Client: The target is a BTB/POZ domain-containing protein from Rhynchospora pubera, possibly just one domain of it. The site is mostly helical, with a few loop residues, and my binder is an antibody Fv.

Target sequence: MSSNILYQDLLVAANRYQLEGLKTLCEERLRRTISVDTVVSLLIVAGQHNWDYLKEECFEFIADRNNFEVAFRSEFDHLIRSYPSLMGELRQKVLSAN

Starting binder: VH: EVQLVESGGGLVQPKGSLKLSCAASGFKFSLFRMNWVRQAPGKGLEWVARIRFLNDEDVTYYADSVKDRFTISRDDSQSMLYLQMNNLKTEDTAMYYCVRGRFNYWGQGTSVTVSS VL: DIQMTQSPASLSASVGETVTITCRASGNIDNGLAWFQQKQGKSPQLLVYNANNLKDGVPSRFSGSGSGTQYSLKINSLQPEDFGSYYCQHESYSSVTFGGGTKLEIK

Modelled complex:
Amino acid sequence: MSSNILYQDLLVAANRYQLEGLKTLCEERLRRTISVDTVVSLLIVAGQHNWDYLKEECFEFIADRNNFEVAFRSEFDHLIRSYPSLMGELRQKVLSAN
Amino acid sequence: EVQLVESGGGLVQPKGSLKLSCAASGFKFSLFRMNWVRQAPGKGLEWVARIRFLNDEDVTYYADSVKDRFTISRDDSQSMLYLQMNNLKTEDTAMYYCVRGRFNYWGQGTSVTVSS
Amino acid sequence: DIQMTQSPASLSASVGETVTITCRASGNIDNGLAWFQQKQGKSPQLLVYNANNLKDGVPSRFSGSGSGTQYSLKINSLQPEDFGSYYCQHESYSSVTFGGGTKLEIK
């Protein structure tokens, strides 16, 4: 968890200073930390900073049927209340038929 | 339930062409990266190609061994994955597997034999 | 690109034994490693992802461990259904590399 937070901070800095190589490295490391415990928080951060690769990986993870349990976590409540646009995107891409 | 069904394999001569298909069902196909992985008889696994949809366009990646000869593509409206294989060589002889993004779902494979 | 060196290439063991298969990466992969099982005539099946996370439905006698460049798959108390081939794997956004495989045979 501490290295996940380190890579998030580093990715924010890399994005701010337009260091594309470092940005790619950080996204690669963060994608390896996606789990039922982290995916919603990672999705929120990725959505806030337009980290498209990481965001799509989070959607793919949530769409995996075995990971549906994340829908019952308190972080989904936070997503619904505080990030309605991102929640709308999640519903459209992941939870809708077709 | 997730299903991936490959087809289109067969016997082909060197320098020939073949197009493999994978019919997907049981999930929202357009959301997932897709891969082809192959296995030569009695040999190990070798990744061939990947396709993902990002920012309204397909992004593709290839193993060096097949680059410029193979083309991965998808039709999201029909939930189909394809592999166009051109200029085939005997070393392309293998079982070809359709594999979903996180490698947790594999098809049963379709066999390709490149022989004179 | 990262190269994956898997050992041993083959291994003979009896039911009830414990075996370990190893995989070495040519550079640090920070737990970005998966293990697959392939039974004779079947498609590969994911066992372990991110070095030490067991896929749902995989028996607890399987475990993954390691860090940096050195990783292992351990199979405790081998069962008849565990014989087959095993592969490690690393992936990035642009490429995927498998180890050479380990054939696990009944002694």

Consultant: I number each chain sequentially and mark binder residues HC (heavy) or LC (light); unmarked residues are the target's. All structures and binding effects here are computed, not measured.

Client: If LC G32→D goes into CDR-L1, is the complex more or less stable?

Consultant: Less stable, by prediction. Glycine only grazes R32. Aspartate forms salt bridges with R31 and R32 but sits near the like-charged E28, and LC I29 loses its backbone hydrogen bond to R32. Those costs may outweigh the new pairings. The start remains the running best.

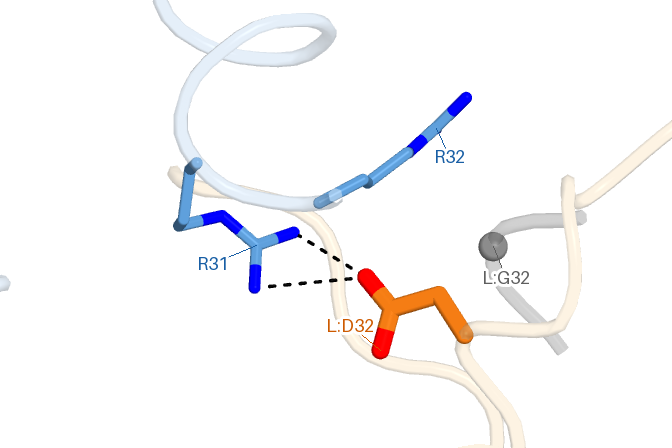
LC G32→D beside target R31 and R32, with the old side chain gray, the new one orange and target residues blue. Dashes in these pictures mark polar contacts in a single prediction; the text follows the consensus of the predictions, so the two can differ.

Client: Suppose we introduce HC N104→R in CDR-H3. What happens to binding?

Consultant: It is predicted to weaken sharply, so asparagine stays. It hydrogen-bonds to D64, whereas arginine cannot be placed reliably. Despite its complementary charge, arginine may be too long here.

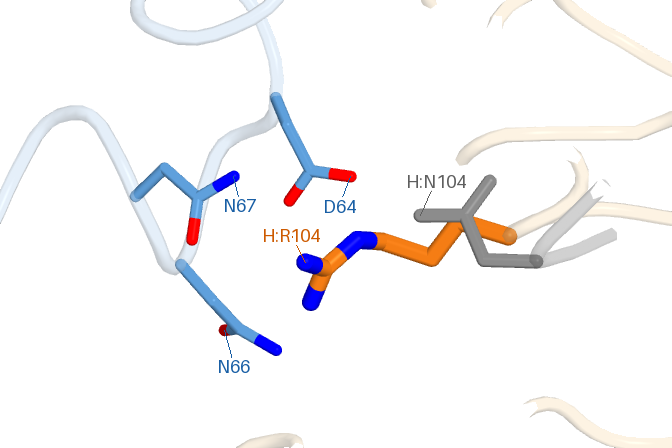
HC N104→R with target D64, N66 and N67.

Client: Is HC R33→K, in CDR-H1, an affinity-maturing replacement?

Consultant: Yes, predicted affinity rises, and this becomes the running best. Lysine keeps arginine's salt bridges to E57 and E60 and its backbone hydrogen bond to E60, but no longer lies close to the positive R31. It probably preserves the attraction with less repulsion.

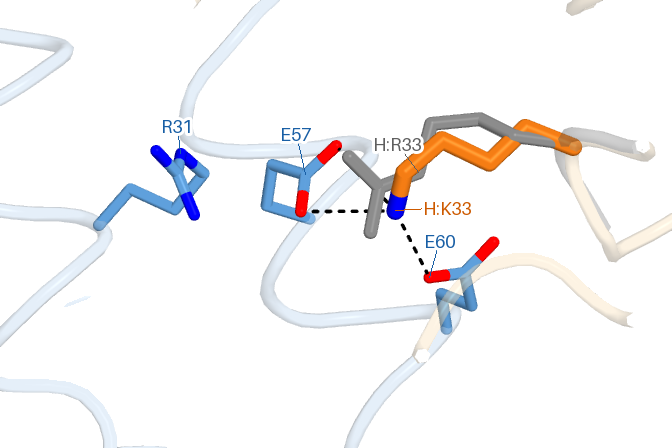
HC R33→K with target R31, E57 and E60.

Client: Does HC L31→G, in the same loop, make the complex more or less stable?

Consultant: About equally stable in the model, so leucine stays. It rests against K93 and V94, while glycine hardly reaches E60 and K93. Leucine's packing apparently adds little.

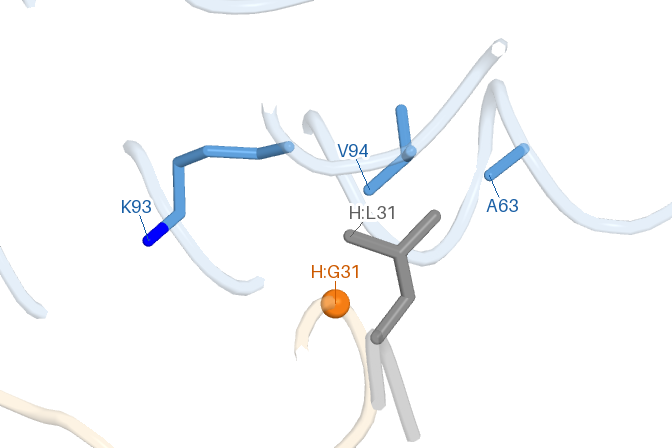
HC L31→G with target A63, K93 and V94.

Client: What happens to binding with HC F53→L in CDR-H2?

Consultant: Little change is expected, and the running best stands. Phenylalanine only brushes E56 and leucine makes no lasting contact, so there seems little to lose.

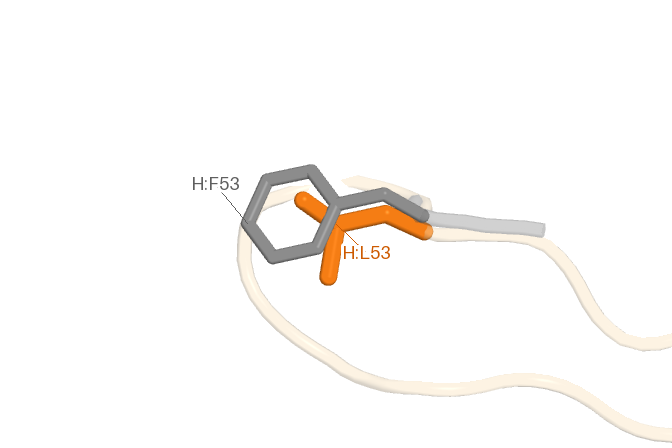
HC F53→L, with no target residue near enough to draw.

Client: Does HC L31→V mature affinity?

Consultant: Yes, it is predicted to, and we carry it forward. Leucine lies against K93 and V94; valine settles against F59, A63 and K93, and HC R102 gains a hydrogen bond to the E57 backbone. A compact, branched group may fit this largely nonpolar patch better than leucine, while supplying packing that glycine cannot.

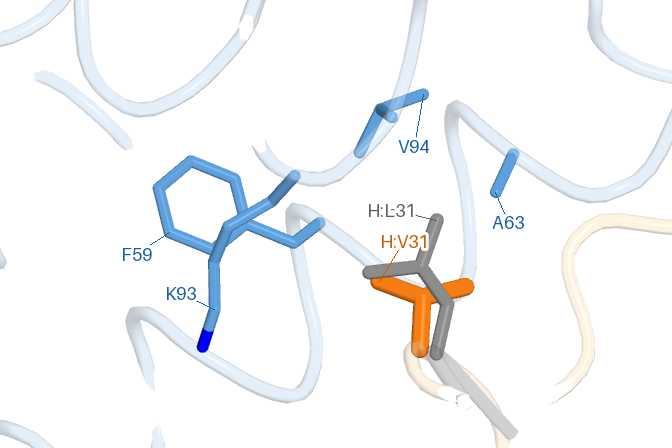
HC L31→V with target F59, A63, K93 and V94.

Client: With HC F53→I, is the complex more or less stable?

Consultant: Computed stability is about the same, so phenylalanine stays. In the running best it leans on K93, whereas isoleucine just skims E56. That K93 contact seems dispensable.

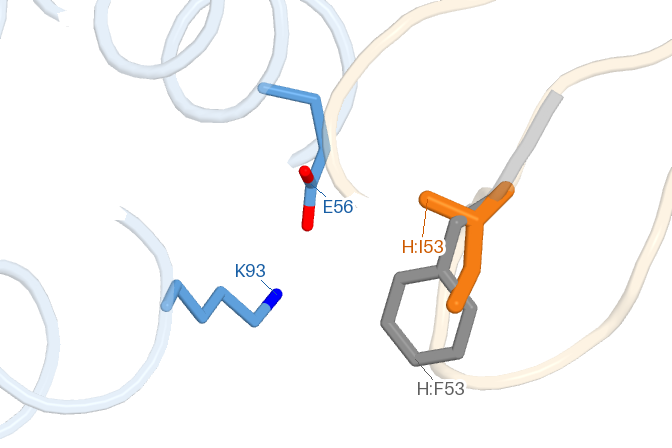
HC F53→I with target E56 and K93.

Client: Suppose we make HC K33→Y. How does binding respond?

Consultant: The prediction is weaker binding, so we keep lysine. Tyrosine retains the backbone hydrogen bond to E60 and lies against that residue, but forfeits the salt bridges to E57 and E60. Packing appears a poor substitute for positive charge beside these glutamates.

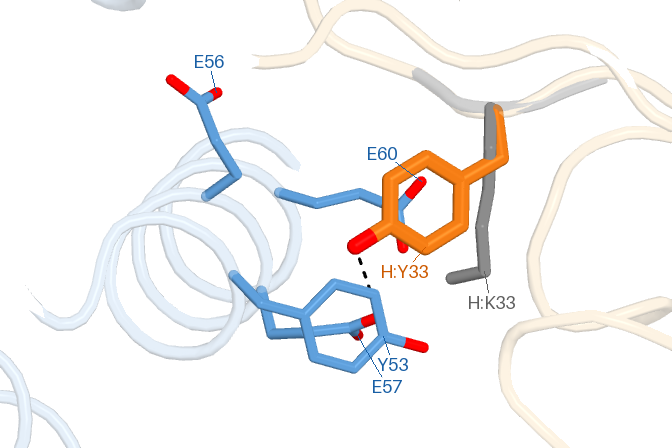
HC K33→Y with target Y53, E56, E57 and E60.

Client: Does LC I29→M, in CDR-L1, count as affinity-maturing?

Consultant: No, modelled affinity stays flat, and isoleucine remains. Both residues hydrogen-bond to R32 through their backbone, which probably explains why the side chain matters little.

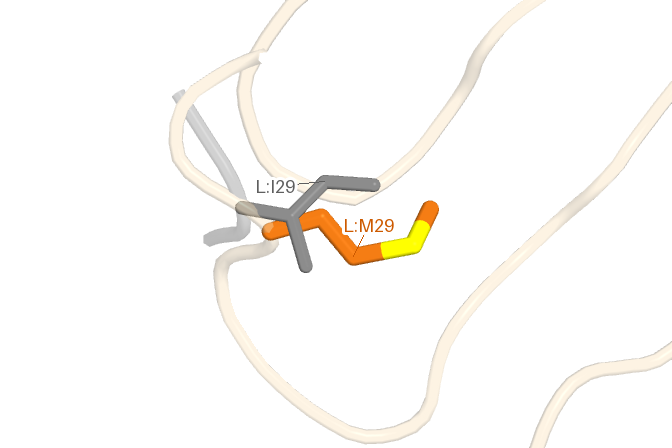
LC I29→M, with no target residue within drawing range.

Client: If LC Y93→Q goes into CDR-L3, is the complex more or less stable?

Consultant: More stable, the model says, making this the running best. Tyrosine lies against T24, E28 and Y53, with a backbone hydrogen bond to E28. Glutamine keeps that bond and the Y53 contact. Elsewhere, HC K33 gains packing on E60 and HC N55 on D52, while LC D30 takes over from LC I29 in bonding to R32. A slimmer polar residue may let the loops settle better, though the contacts leave the cause uncertain.

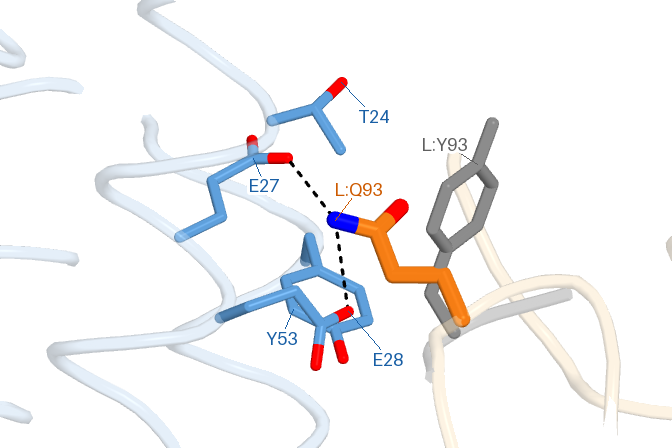
LC Y93→Q with target T24, E27, E28 and Y53.

Client: What does HC N55→Y, in CDR-H2, do to binding?

Consultant: Probably very little, by prediction, so asparagine stays. It touches D52 and makes a backbone hydrogen bond there. Tyrosine keeps only the packing, suggesting that the bond is not decisive.

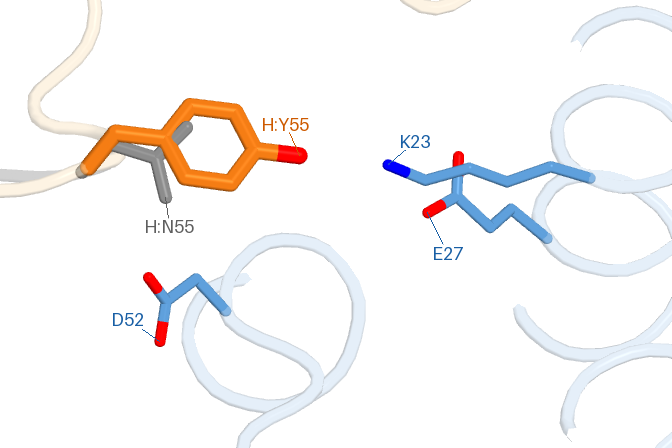
HC N55→Y with target K23, E27 and D52.

Client: Is HC F53→N an affinity-maturing replacement?

Consultant: No, predicted affinity holds level, and the running best is unchanged. Here phenylalanine and asparagine alike merely graze E56 and K93. With leucine and isoleucine also neutral, this position looks peripheral.

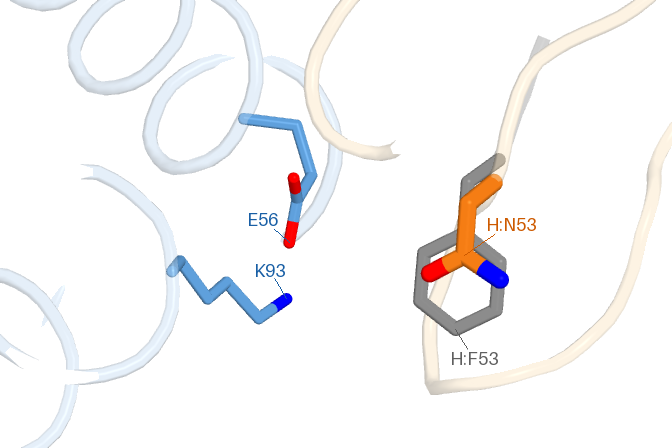
HC F53→N with target E56 and K93.

Client: Does HC F32→N, in CDR-H1, leave the complex more or less stable?

Consultant: Less stable, as computed, so phenylalanine stays. Its ring spans E60, A63 and D64, while asparagine scarcely reaches E60. HC V31 also loses F59, and HC R52 its salt bridge to E57. The broad ring may both cover the helix and position its neighbours.

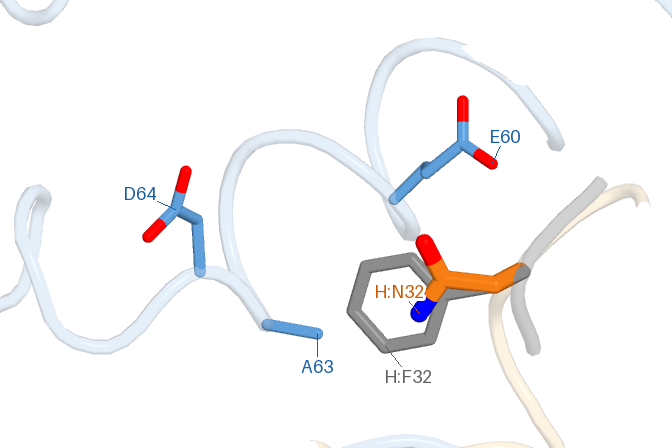
HC F32→N with target E60, A63 and D64.

Client: Suppose HC F27→L goes into that loop. What happens to binding?

Consultant: Hardly any change is expected, and we leave it out. Either residue makes only glancing contact with N98, so the ring seems to offer the target little.

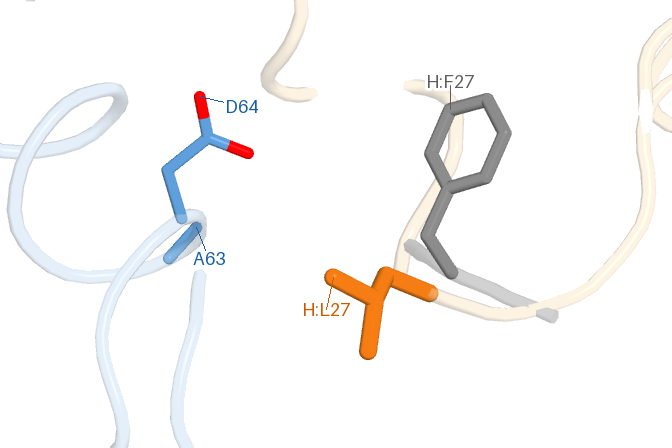
HC F27→L with target A63 and D64.

Client: Does LC S92→D, in CDR-L3, mature affinity?

Consultant: No, computed affinity is essentially unchanged, so serine remains. It just brushes E28, while aspartate presses against it. Bringing like charges together may cancel any benefit from closer packing.

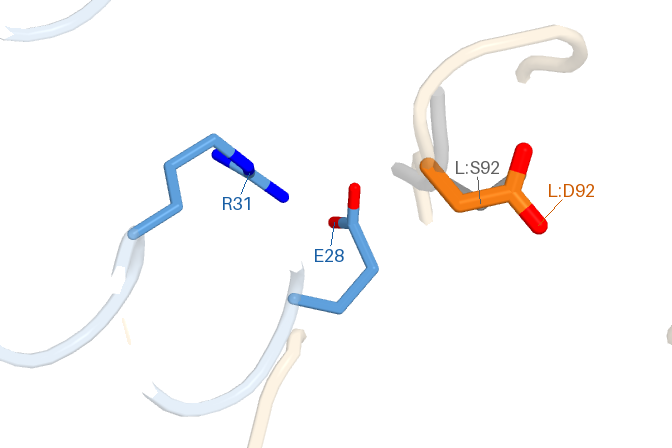
LC S92→D with target E28 and R31.

Client: With LC Q93 now present, does LC I29→M make the complex more or less stable?

Consultant: About equally stable again in the model, so isoleucine stays. Both residues now only skim R32, consistent with a side chain that contributes little.

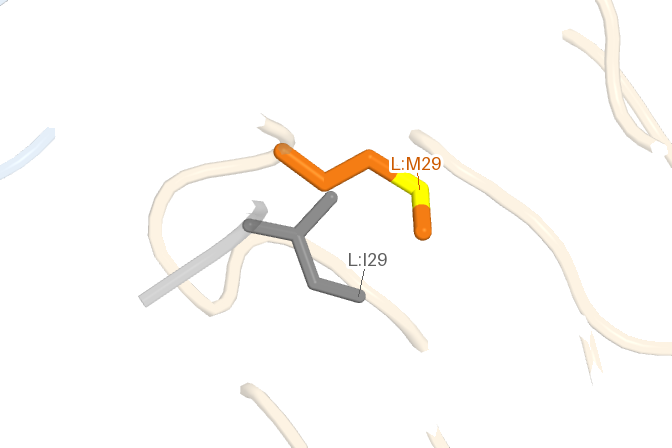
LC I29→M in the LC Q93 background, with no target residue close enough to draw.

Client: Suppose we introduce HC F32→R. What happens to binding?

Consultant: It is predicted to weaken greatly, and the running best stands. Of the ring's contacts with E60, A63 and D64, arginine keeps only A63 and forms no salt bridge. HC V31 loses F59, as it does with asparagine here, and LC N50 loses its hydrogen bond to the R32 backbone. Despite the nearby acids, this spot seems to need flat packing more than charge.

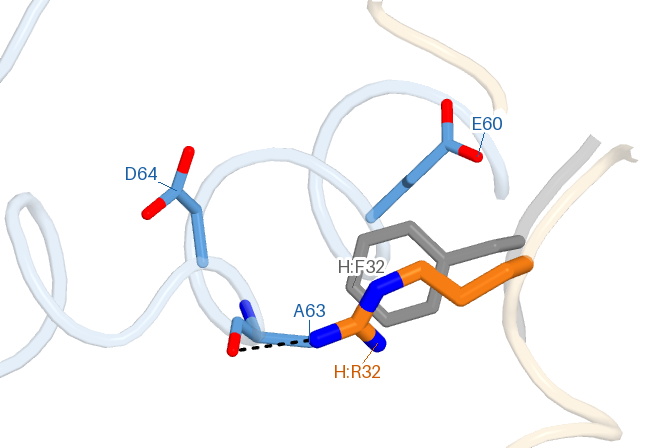
HC F32→R with target E60, A63 and D64.

Client: Which design is best overall?

Consultant: The one carrying HC L31→V/HC R33→K/LC Y93→Q. It is predicted to bind far better than the start, and its interface is modelled with confidence.

Final binder: VH: EVQLVESGGGLVQPKGSLKLSCAASGFKFSVFKMNWVRQAPGKGLEWVARIRFLNDEDVTYYADSVKDRFTISRDDSQSMLYLQMNNLKTEDTAMYYCVRGRFNYWGQGTSVTVSS VL: DIQMTQSPASLSASVGETVTITCRASGNIDNGLAWFQQKQGKSPQLLVYNANNLKDGVPSRFSGSGSGTQYSLKINSLQPEDFGSYYCQHESQSSVTFGGGTKLEIK

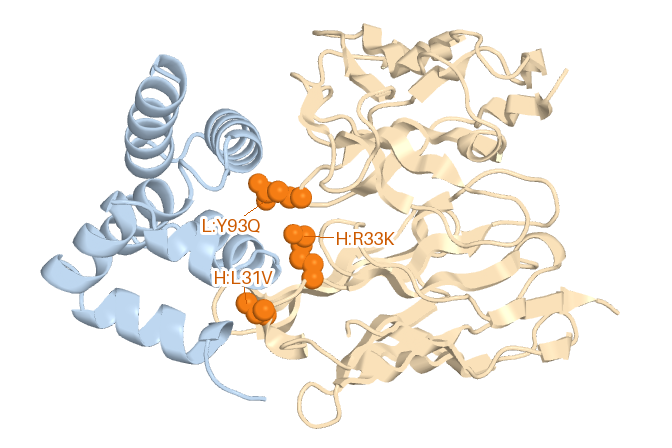
The whole final complex, with the target pale blue, the binder pale orange and side chains that differ from the start as orange spheres.

Client: What does this target want from a binder?

Consultant: The predictions favor a closely fitted CDR-H1 along the E57 to D64 stretch: compact valine at HC 31 against F59, an aromatic ring at HC 32 over E60, A63 and D64, and lysine at HC 33 pairing with E57 and E60. They also favor short, polar asparagine at HC 104 for D64, and glutamine over tyrosine at LC 93, beside E28 and Y53.

Salt bridges from HC R52 to E57, HC R100 and HC R102 to D64, LC D30 to R29 and LC D56 to R65 support the modelled interface, as do hydrogen bonds from HC K28 and LC N50, though no design here varies those positions. HC 27, 53 and 55 and LC 29 and 92 tolerate the replacements tried, without predicted gain.

The predictions argue against losing the ring at HC 32 or the charge at HC 33, and against adding charge simply because an opposite one lies nearby, as with arginine at HC 32 or HC 104 and aspartate at LC 32.